Mutational analysis of a nanobody designed against ComFB

The target is the bacterial competence protein ComFB: MESAGVHNYMEQLVLDQLRLHPDSHAMDVDSREDVACIALNQLAPRYIRHDVDMAFYMAPAEQELLEERVSMALQEAFDKVRSMPRHG

The starting nanobody, numbered sequentially along its chain, is: EVQLVESGGGLVQPGGSLTLSCAASGFTQSLSLMAWYRQAPGKKRELVAGIVNVTTKYYMDSVKGRFTISRDNAKNSVYLQMNSLRAEDTAVYYCAAAYSIYSPQFYWGQGTLVTVSS

Computed backbone of the complex, before any changes:
Amino acid sequence: MESAGVHNYMEQLVLDQLRLHPDSHAMDVDSREDVACIALNQLAPRYIRHDVDMAFYMAPAEQELLEERVSMALQEAFDKVRSMPRHG
Amino acid sequence: EVQLVESGGGLVQPGGSLTLSCAASGFTQSLSLMAWYRQAPGKKRELVAGIVNVTTKYYMDSVKGRFTISRDNAKNSVYLQMNSLRAEDTAVYYCAAAYSIYSPQFYWGQGTLVTVSS
């Protein structure tokens, strides 16, 4: 899947947002990966070529909606991981 | 190579305001991650505010409601509006940027000093 610059834009958004999310900075790597998996499993994939103008794939308003959906999925994932008794 | 240049730091009284600016150049593709970090003497560098693309913004708890990050894609600039400044906001503020999570190296500016003091 990761050949020729084709990738899932939703995965990029989840990981980009997680990189800057303040709640992720207090988590270990395993917990951050759990958050990412939980969030991604709530989102339909959106495949794009990363070298092509995003306007080819979607209007700016749709880009904003996808970002908001990712933000909400991440918040729900954080809540789930925090509520689980995990020891690692 | 990506270069980031900060401006707007200075001395300000408690309760005052400052706007920090950061101009990006030398990039070869969109900089999806842009952020402001700060480092006070004796403390670790900490994320103050971040923006993913144009609309997704994050803030550390102590600055929520007082600081606003924004981005001008036409100028490839990122801004930090700082209002209701407090002594604990005194730090060197750094602009940071990255292309995306797939290129996780952050590029950093030289920093701009903000001093909040009577």

All structures and binding outcomes below are predictions from modelled interfaces, not measurements.

The first variant changes binder Tyr59 to Glu in CDR2, where the tyrosine grazes target Pro22. Predicted affinity following the mutation turns out lower. No reliable complex is obtained, and so light a contact does not explain the loss.

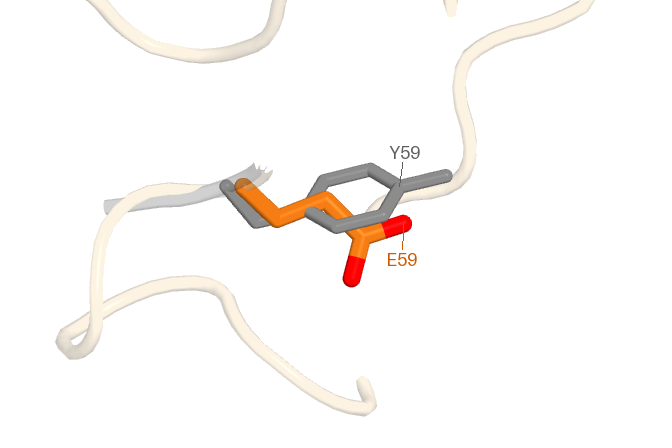
Tyr59 to Glu is overlaid on the earlier pose, with the old side chain gray, the new one orange and no target residue (otherwise blue) in range. In every panel, a dashed line is a polar contact in that particular model; the text counts only contacts that most of the models share.

The next variant changes Tyr59 to Phe, at the same glancing contact with target Pro22. With this mutation in the binder, computed affinity holds. Phe59 still brushes target Pro22, suggesting that the hydroxyl is dispensable. The starting nanobody remains the best design so far.

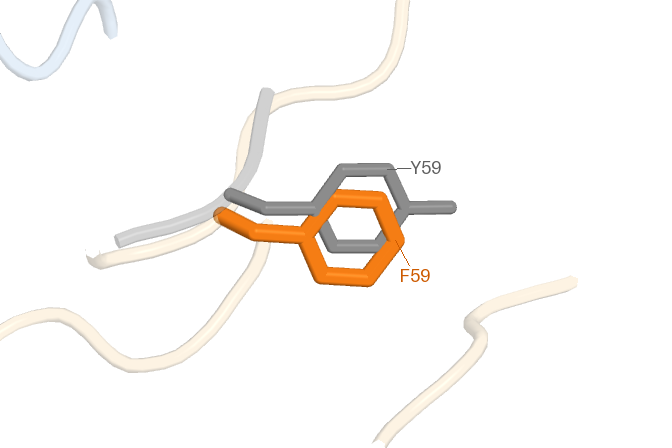
Tyr59 to Phe is shown with no target residue near enough to draw.

Lys57 to Thr alters a CDR2 residue that has no stable contact with the target. Against the best design so far, the variant is at a disadvantage in predicted binding. Its placement on the target is uncertain, and the contacts offer no explanation.

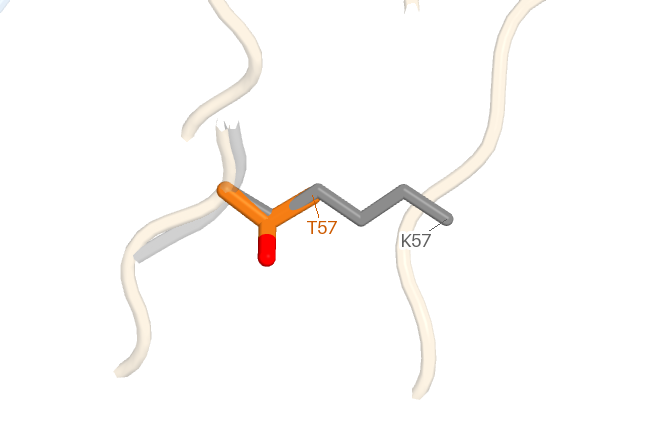
Lys57 to Thr is overlaid on the earlier pose, with no target residue in range.

Leu33 to Arg replaces a CDR1 side chain that rests against target Asp16 and Leu20. With arginine, the binder is predicted to hold the target less firmly. No dependable binding mode emerges; a long, charged side chain may fit poorly beside the target's leucine.

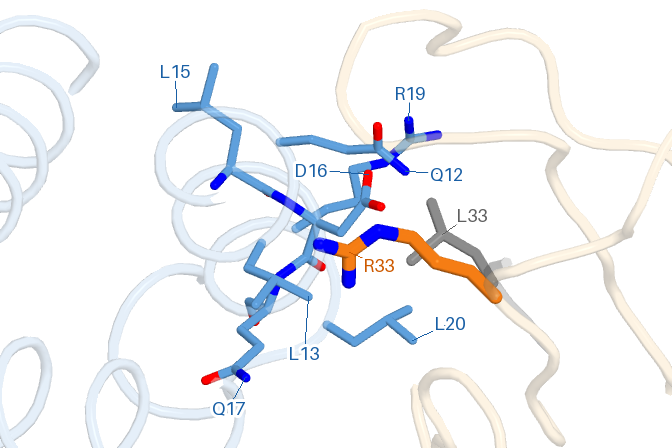
Leu33 to Arg is overlaid on the earlier pose, near target residues including Asp16, Arg19 and Leu20.

Tyr58 to Leu replaces a CDR2 residue that hydrogen-bonds to target Gln17 and lies against Gln17, Leu20, His21 and Pro22. Compared with the best design so far, the variant is expected to bind more weakly. Its position is unresolved, but leucine lacks both the hydroxyl and the broad ring, which probably matter here.

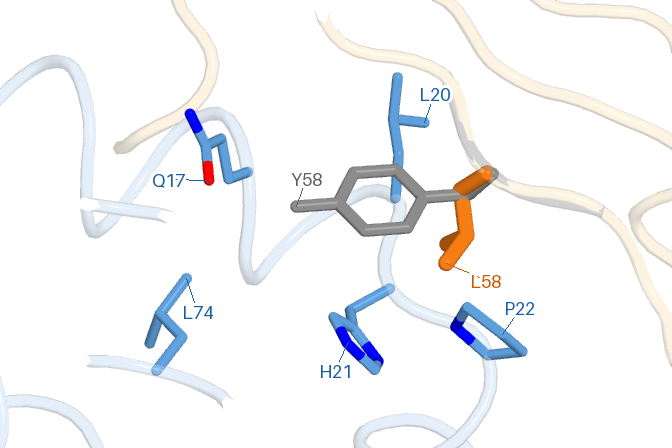
Tyr58 to Leu is overlaid on the earlier pose, near target Gln17, Leu20, His21 and Pro22.

Leu33 to His returns to the CDR1 contact with target Asp16 and Leu20. Modelled affinity after this mutation turns out lower. The complex cannot be placed reliably; a polar ring may be a poor substitute for leucine's hydrophobic surface.

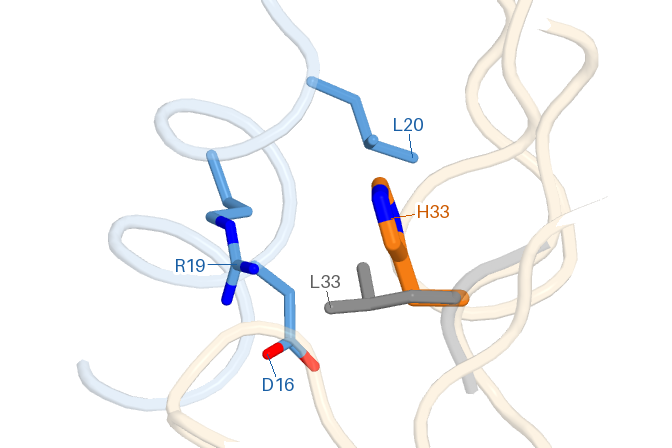
Leu33 to His is overlaid on the earlier pose, near target Asp16, Arg19 and Leu20.

Gly50 to Arg adds a long side chain where CDR2 only skims target Leu20. When it enters the binder, predicted affinity falls. No convincing complex results, possibly because there is too little room for arginine.

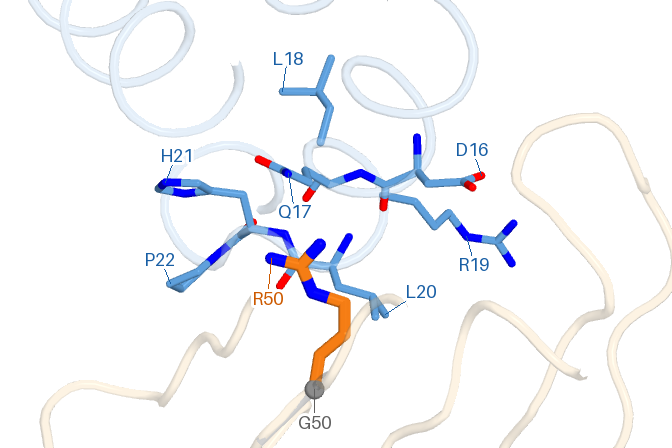
Gly50 to Arg is overlaid on the earlier pose, beside target residues Asp16 through Pro22.

Tyr58 to Thr shortens the binder residue that spans target Gln17, Leu20, His21 and Pro22. In computed binding, the advantage goes to the best design so far. The new contacts are uncertain, but threonine, despite its hydroxyl, is probably too short to cover this patch.

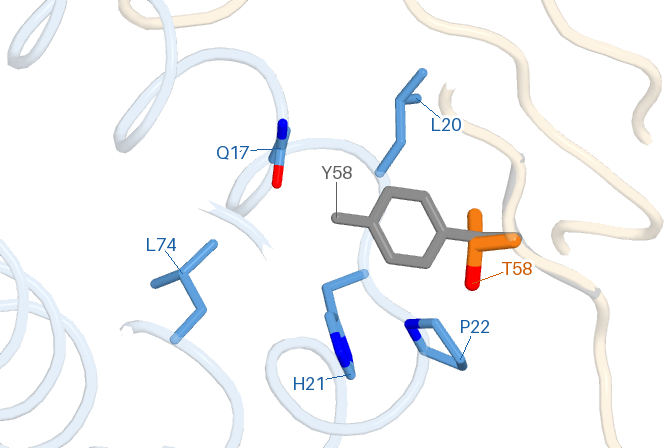
Tyr58 to Thr is overlaid on the earlier pose, near target Gln17, Leu20, His21 and Pro22.

Ile101 to Ser changes a CDR3 residue that touches target Leu15, Asp16 and Arg19 and hydrogen-bonds to Asp16 through its backbone. With serine, the binder is predicted to hold the target more firmly. Ser101 gives up the Arg19 contact, keeps the others, and adds hydrogen bonds to the target's Asp16 side chain and the backbone of Leu15 and Asp16. A small hydroxyl group seems to suit these polar atoms better than a branched hydrocarbon does. The mutation is carried forward.

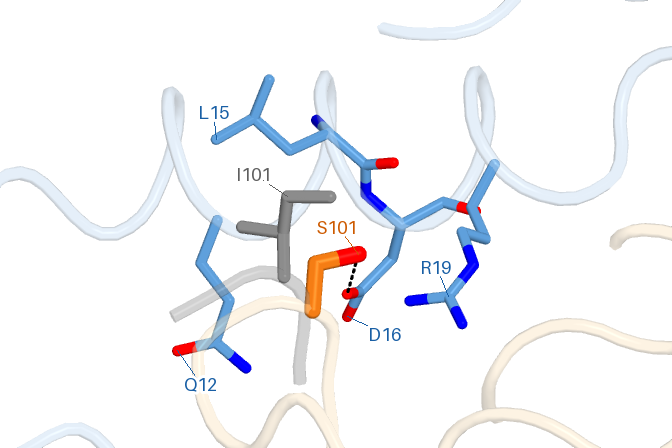
Ile101 to Ser is shown with target Gln12, Leu15, Asp16 and Arg19.

Pro104 to Asp alters a CDR3 residue that now only brushes target Arg19. Compared with the best design so far, the variant is computed to bind more tightly. Asp104 has no persistent target contact, but binder Ser30 gains backbone and side-chain hydrogen bonds to target Asp53, while binder Val52 loses contact with target Leu20. The benefit appears indirect, perhaps because removing proline lets the binder settle differently. Asp104 is retained alongside Ser101.

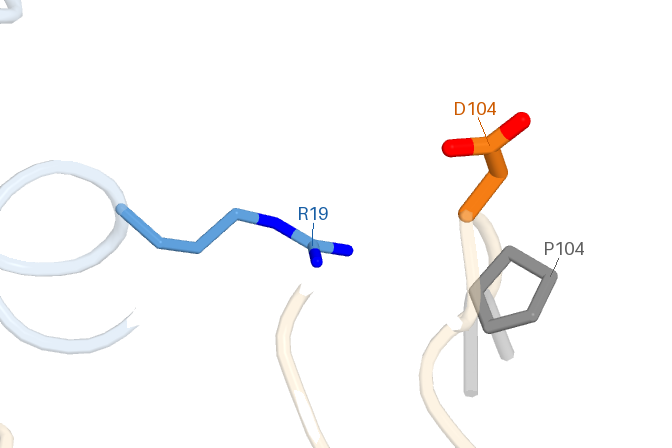
Pro104 to Asp is shown with target Arg19.

Phe106 to Trp enlarges a CDR3 ring that lies against target Arg19. Predicted affinity turns out essentially unchanged. Trp106 keeps that contact, so either large ring appears adequate. Binder Val52 and Val54 gain contacts with target Leu20 and Gln63, respectively, and binder Thr56 hydrogen-bonds to target Gln17, but binder Asn53 loses its bond to target Glu67. Phe106 stays.

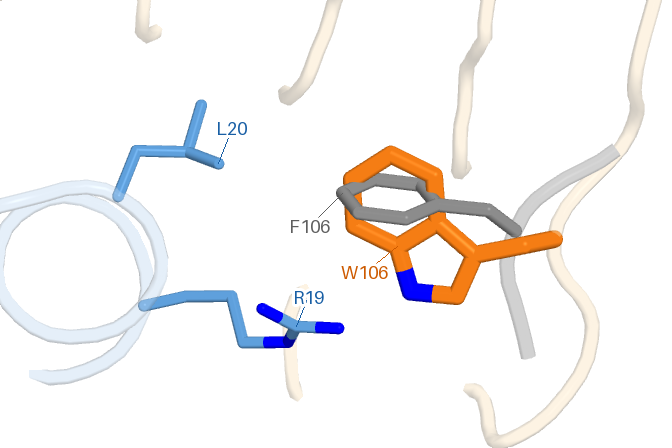
Phe106 to Trp is shown with target Arg19 and Leu20.

Gln105 to Ile changes a CDR3 residue with no lasting target contact. With isoleucine in the binder, computed affinity falls sharply. Ile105 grazes target Arg19, and the hydrogen bonds between binder Ser30 and target Asp53 disappear. The branched side chain may reshape the loop, although the local contacts do not explain so large a loss.

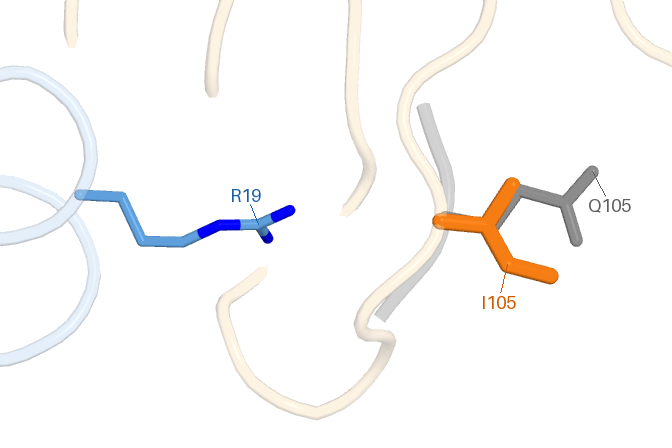
Gln105 to Ile is shown with target Arg19.

Tyr58 to Leu is next tested alongside Ser101 and Asp104, where the tyrosine still bonds to target Gln17 and covers Leu20, His21 and Pro22. The predicted binding advantage lies with the best design so far. Leu58 reaches only target Leu20 and His21, suggesting that it is too small for the patch. Binder Ser30 and Asn53 also lose their hydrogen bonds to target Asp53 and Glu67, respectively. New contacts, including a bond from binder Asn53 to target Gln17, apparently do not compensate.

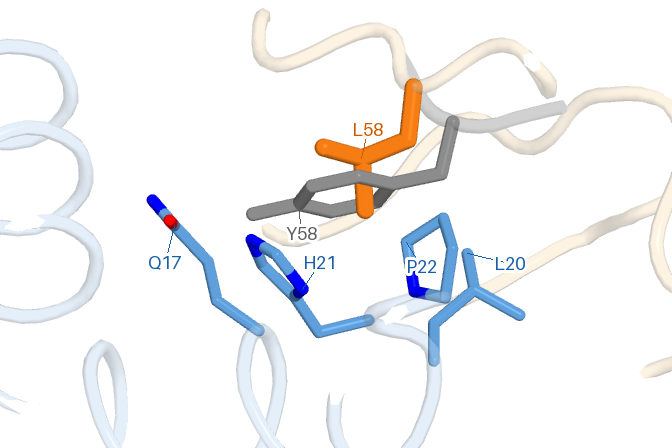
Tyr58 to Leu is shown with target Gln17, Leu20, His21 and Pro22.

Asn53 to Pro replaces a CDR2 residue that touches and hydrogen-bonds to target Glu67. With proline, the binder is modelled to hold the target far less firmly. Pro53 scarcely reaches that glutamate, and binder Thr55 also loses its bond to it, amid other rearrangements. Proline cannot donate a hydrogen bond and restricts the backbone, which probably disturbs this polar cluster.

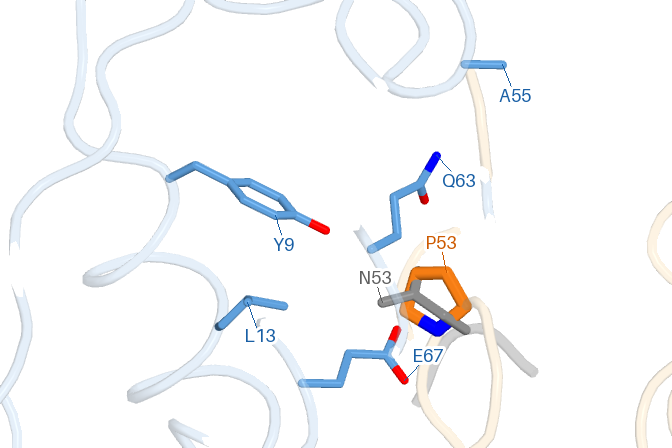
Asn53 to Pro is shown with target Tyr9, Leu13, Ala55, Gln63 and Glu67.

Tyr58 to Ser puts a small polar residue where the binder's ring meets target Gln17, Leu20, His21 and Pro22. Relative to the best design so far, the variant is expected to bind much more weakly. Ser58 makes only a hydrogen bond to the backbone of target Leu20. Lost ring packing is a likely cause; binder Asp61 also approaches the like-charged target Asp23, and binder Ser30 loses its bonds to target Asp53.

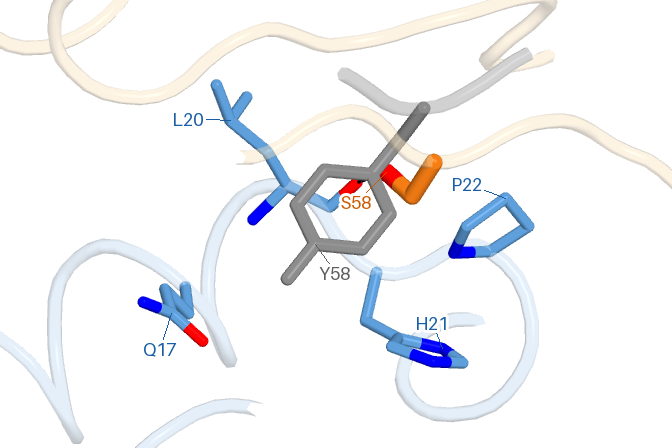
Tyr58 to Ser is shown with target Gln17, Leu20, His21 and Pro22.

Val52 to Tyr enlarges a CDR2 residue that sits against target Asp16 and Gln17. Computed affinity turns out about the same. Tyr52 additionally reaches target Leu13, Leu20 and Glu67, and the binder framework gains contacts with target His21, Pro22 and His25. However, binder Ser30 and Thr55 lose their hydrogen bonds to target Asp53 and Glu67, respectively, which may cancel the extra packing. Val52 stays.

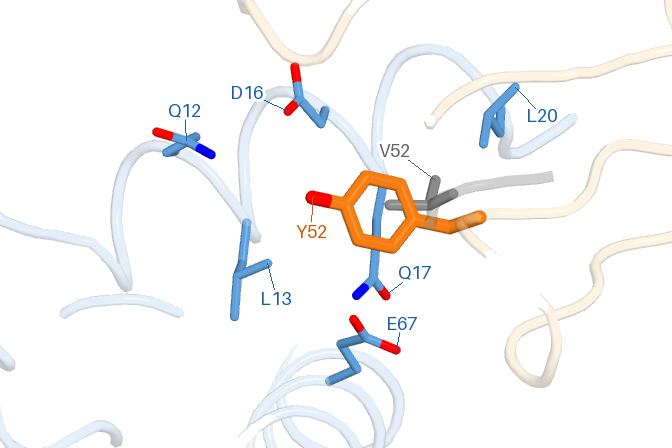
Val52 to Tyr is shown with target residues including Leu13, Asp16, Gln17, Leu20 and Glu67.

Leu33 to Arg is now tested alongside Ser101 and Asp104, with the leucine still against target Asp16 and Leu20. When arginine enters this binder, predicted affinity falls steeply. Arg33 forms a salt bridge with target Asp16 but sits near the positive target Arg19, and neither it nor binder Leu47 packs against target Leu20. Repulsion and lost hydrophobic contact probably outweigh both this salt bridge and another between binder Asp104 and target Arg19.

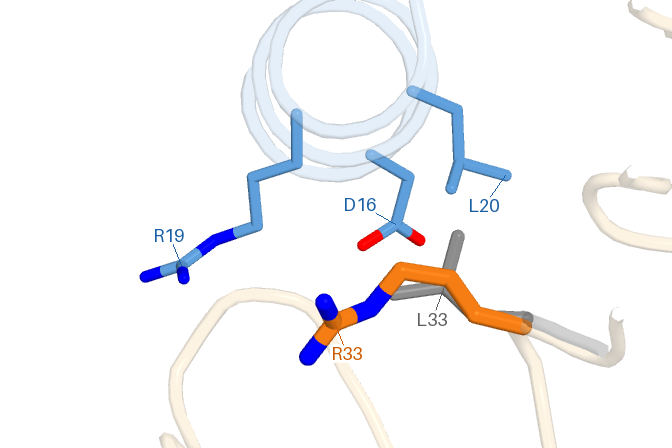
Leu33 to Arg is shown with target Asp16, Arg19 and Leu20.

Ser101 to Ile restores the original CDR3 residue where serine hydrogen-bonds to target Leu15 and Asp16. In modelled binding, the best design so far has a large advantage. Ile101 keeps the packing and its backbone bond to target Asp16, but the hydroxyl's bonds vanish, as do those from binder Ser30 to target Asp53 and binder Asn53 to target Glu67. This supports a role for the hydroxyl in seating the binder.

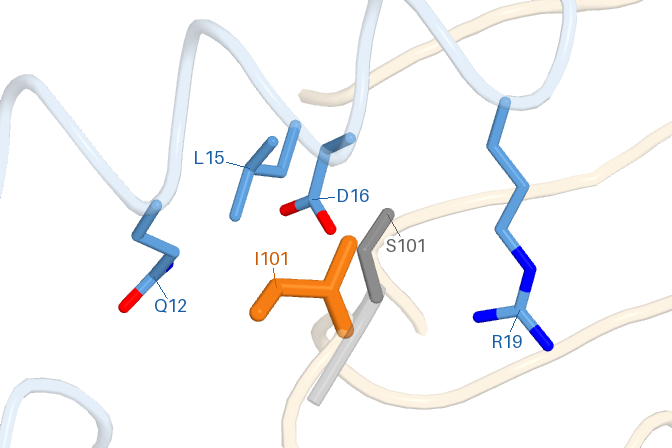
Ser101 to Ile is shown with target Gln12, Leu15, Asp16 and Arg19.

Phe106 to His changes the CDR3 ring resting on target Arg19. With histidine, the binder is predicted to hold the target far less firmly. No trustworthy complex is found. Since tryptophan is tolerated, histidine may be too small or too polar to pack along the arginine.

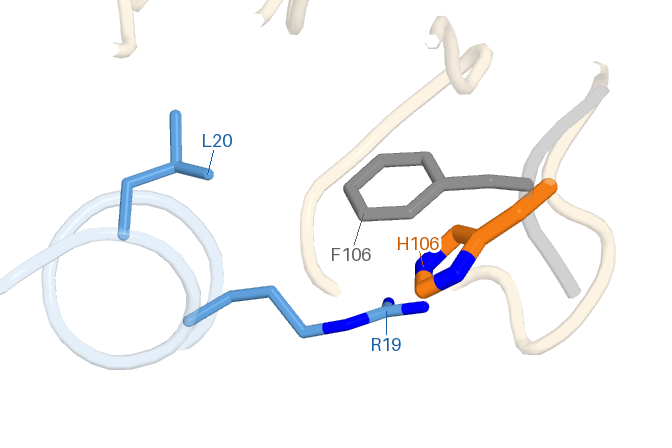
Phe106 to His is overlaid on the earlier pose, near target Arg19 and Leu20.

The best design overall combines Ile101 to Ser with Pro104 to Asp. It is predicted to bind far better than the starting nanobody, with moderate confidence in the modelled interface.

Its sequence is: EVQLVESGGGLVQPGGSLTLSCAASGFTQSLSLMAWYRQAPGKKRELVAGIVNVTTKYYMDSVKGRFTISRDNAKNSVYLQMNSLRAEDTAVYYCAAAYSSYSDQFYWGQGTLVTVSS

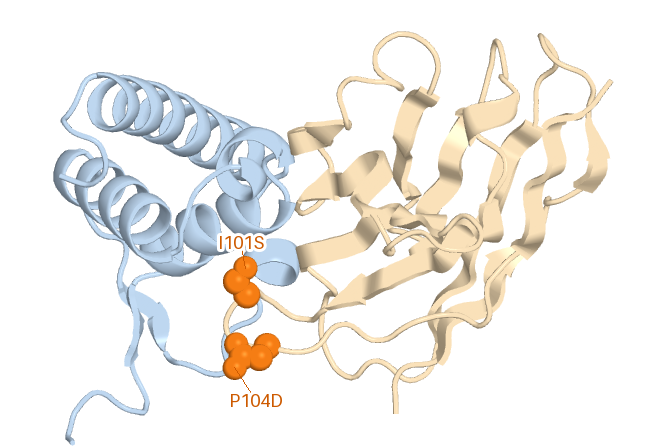
The final complex shows the target in pale blue, the binder in pale orange and the side chains of binder Ser101 and Asp104 as orange spheres.

The predictions favor a binder that combines packing around target Leu20 and Arg19 with hydrogen bonds from neutral residues to the target's acidic side chains. The packing calls for tyrosine at binder position 58, spanning target Gln17, Leu20, His21 and Pro22, leucine at 33 against target Leu20, and phenylalanine or tryptophan at 106 against target Arg19. Binder position 52 accepts valine or tyrosine, and 59 accepts tyrosine or phenylalanine. Binder Leu47, Ser100 and Tyr102 add contacts, although their requirements are untested.

For the polar contacts, the predictions favor binder Ser101 at target Leu15 and Asp16, and binder Asn53, Thr55 and Thr56 around target Glu67. Aspartate is preferred to proline at binder position 104 and accompanies the bonds from binder Ser30 to target Asp53. Disfavored binder changes are smaller side chains at 58, arginine or histidine at 33, arginine at 50, proline at 53, isoleucine at 101 and histidine at 106. Positions with little direct contact also need care, since threonine at 57, glutamate at 59 and isoleucine at 105 each lower predicted affinity.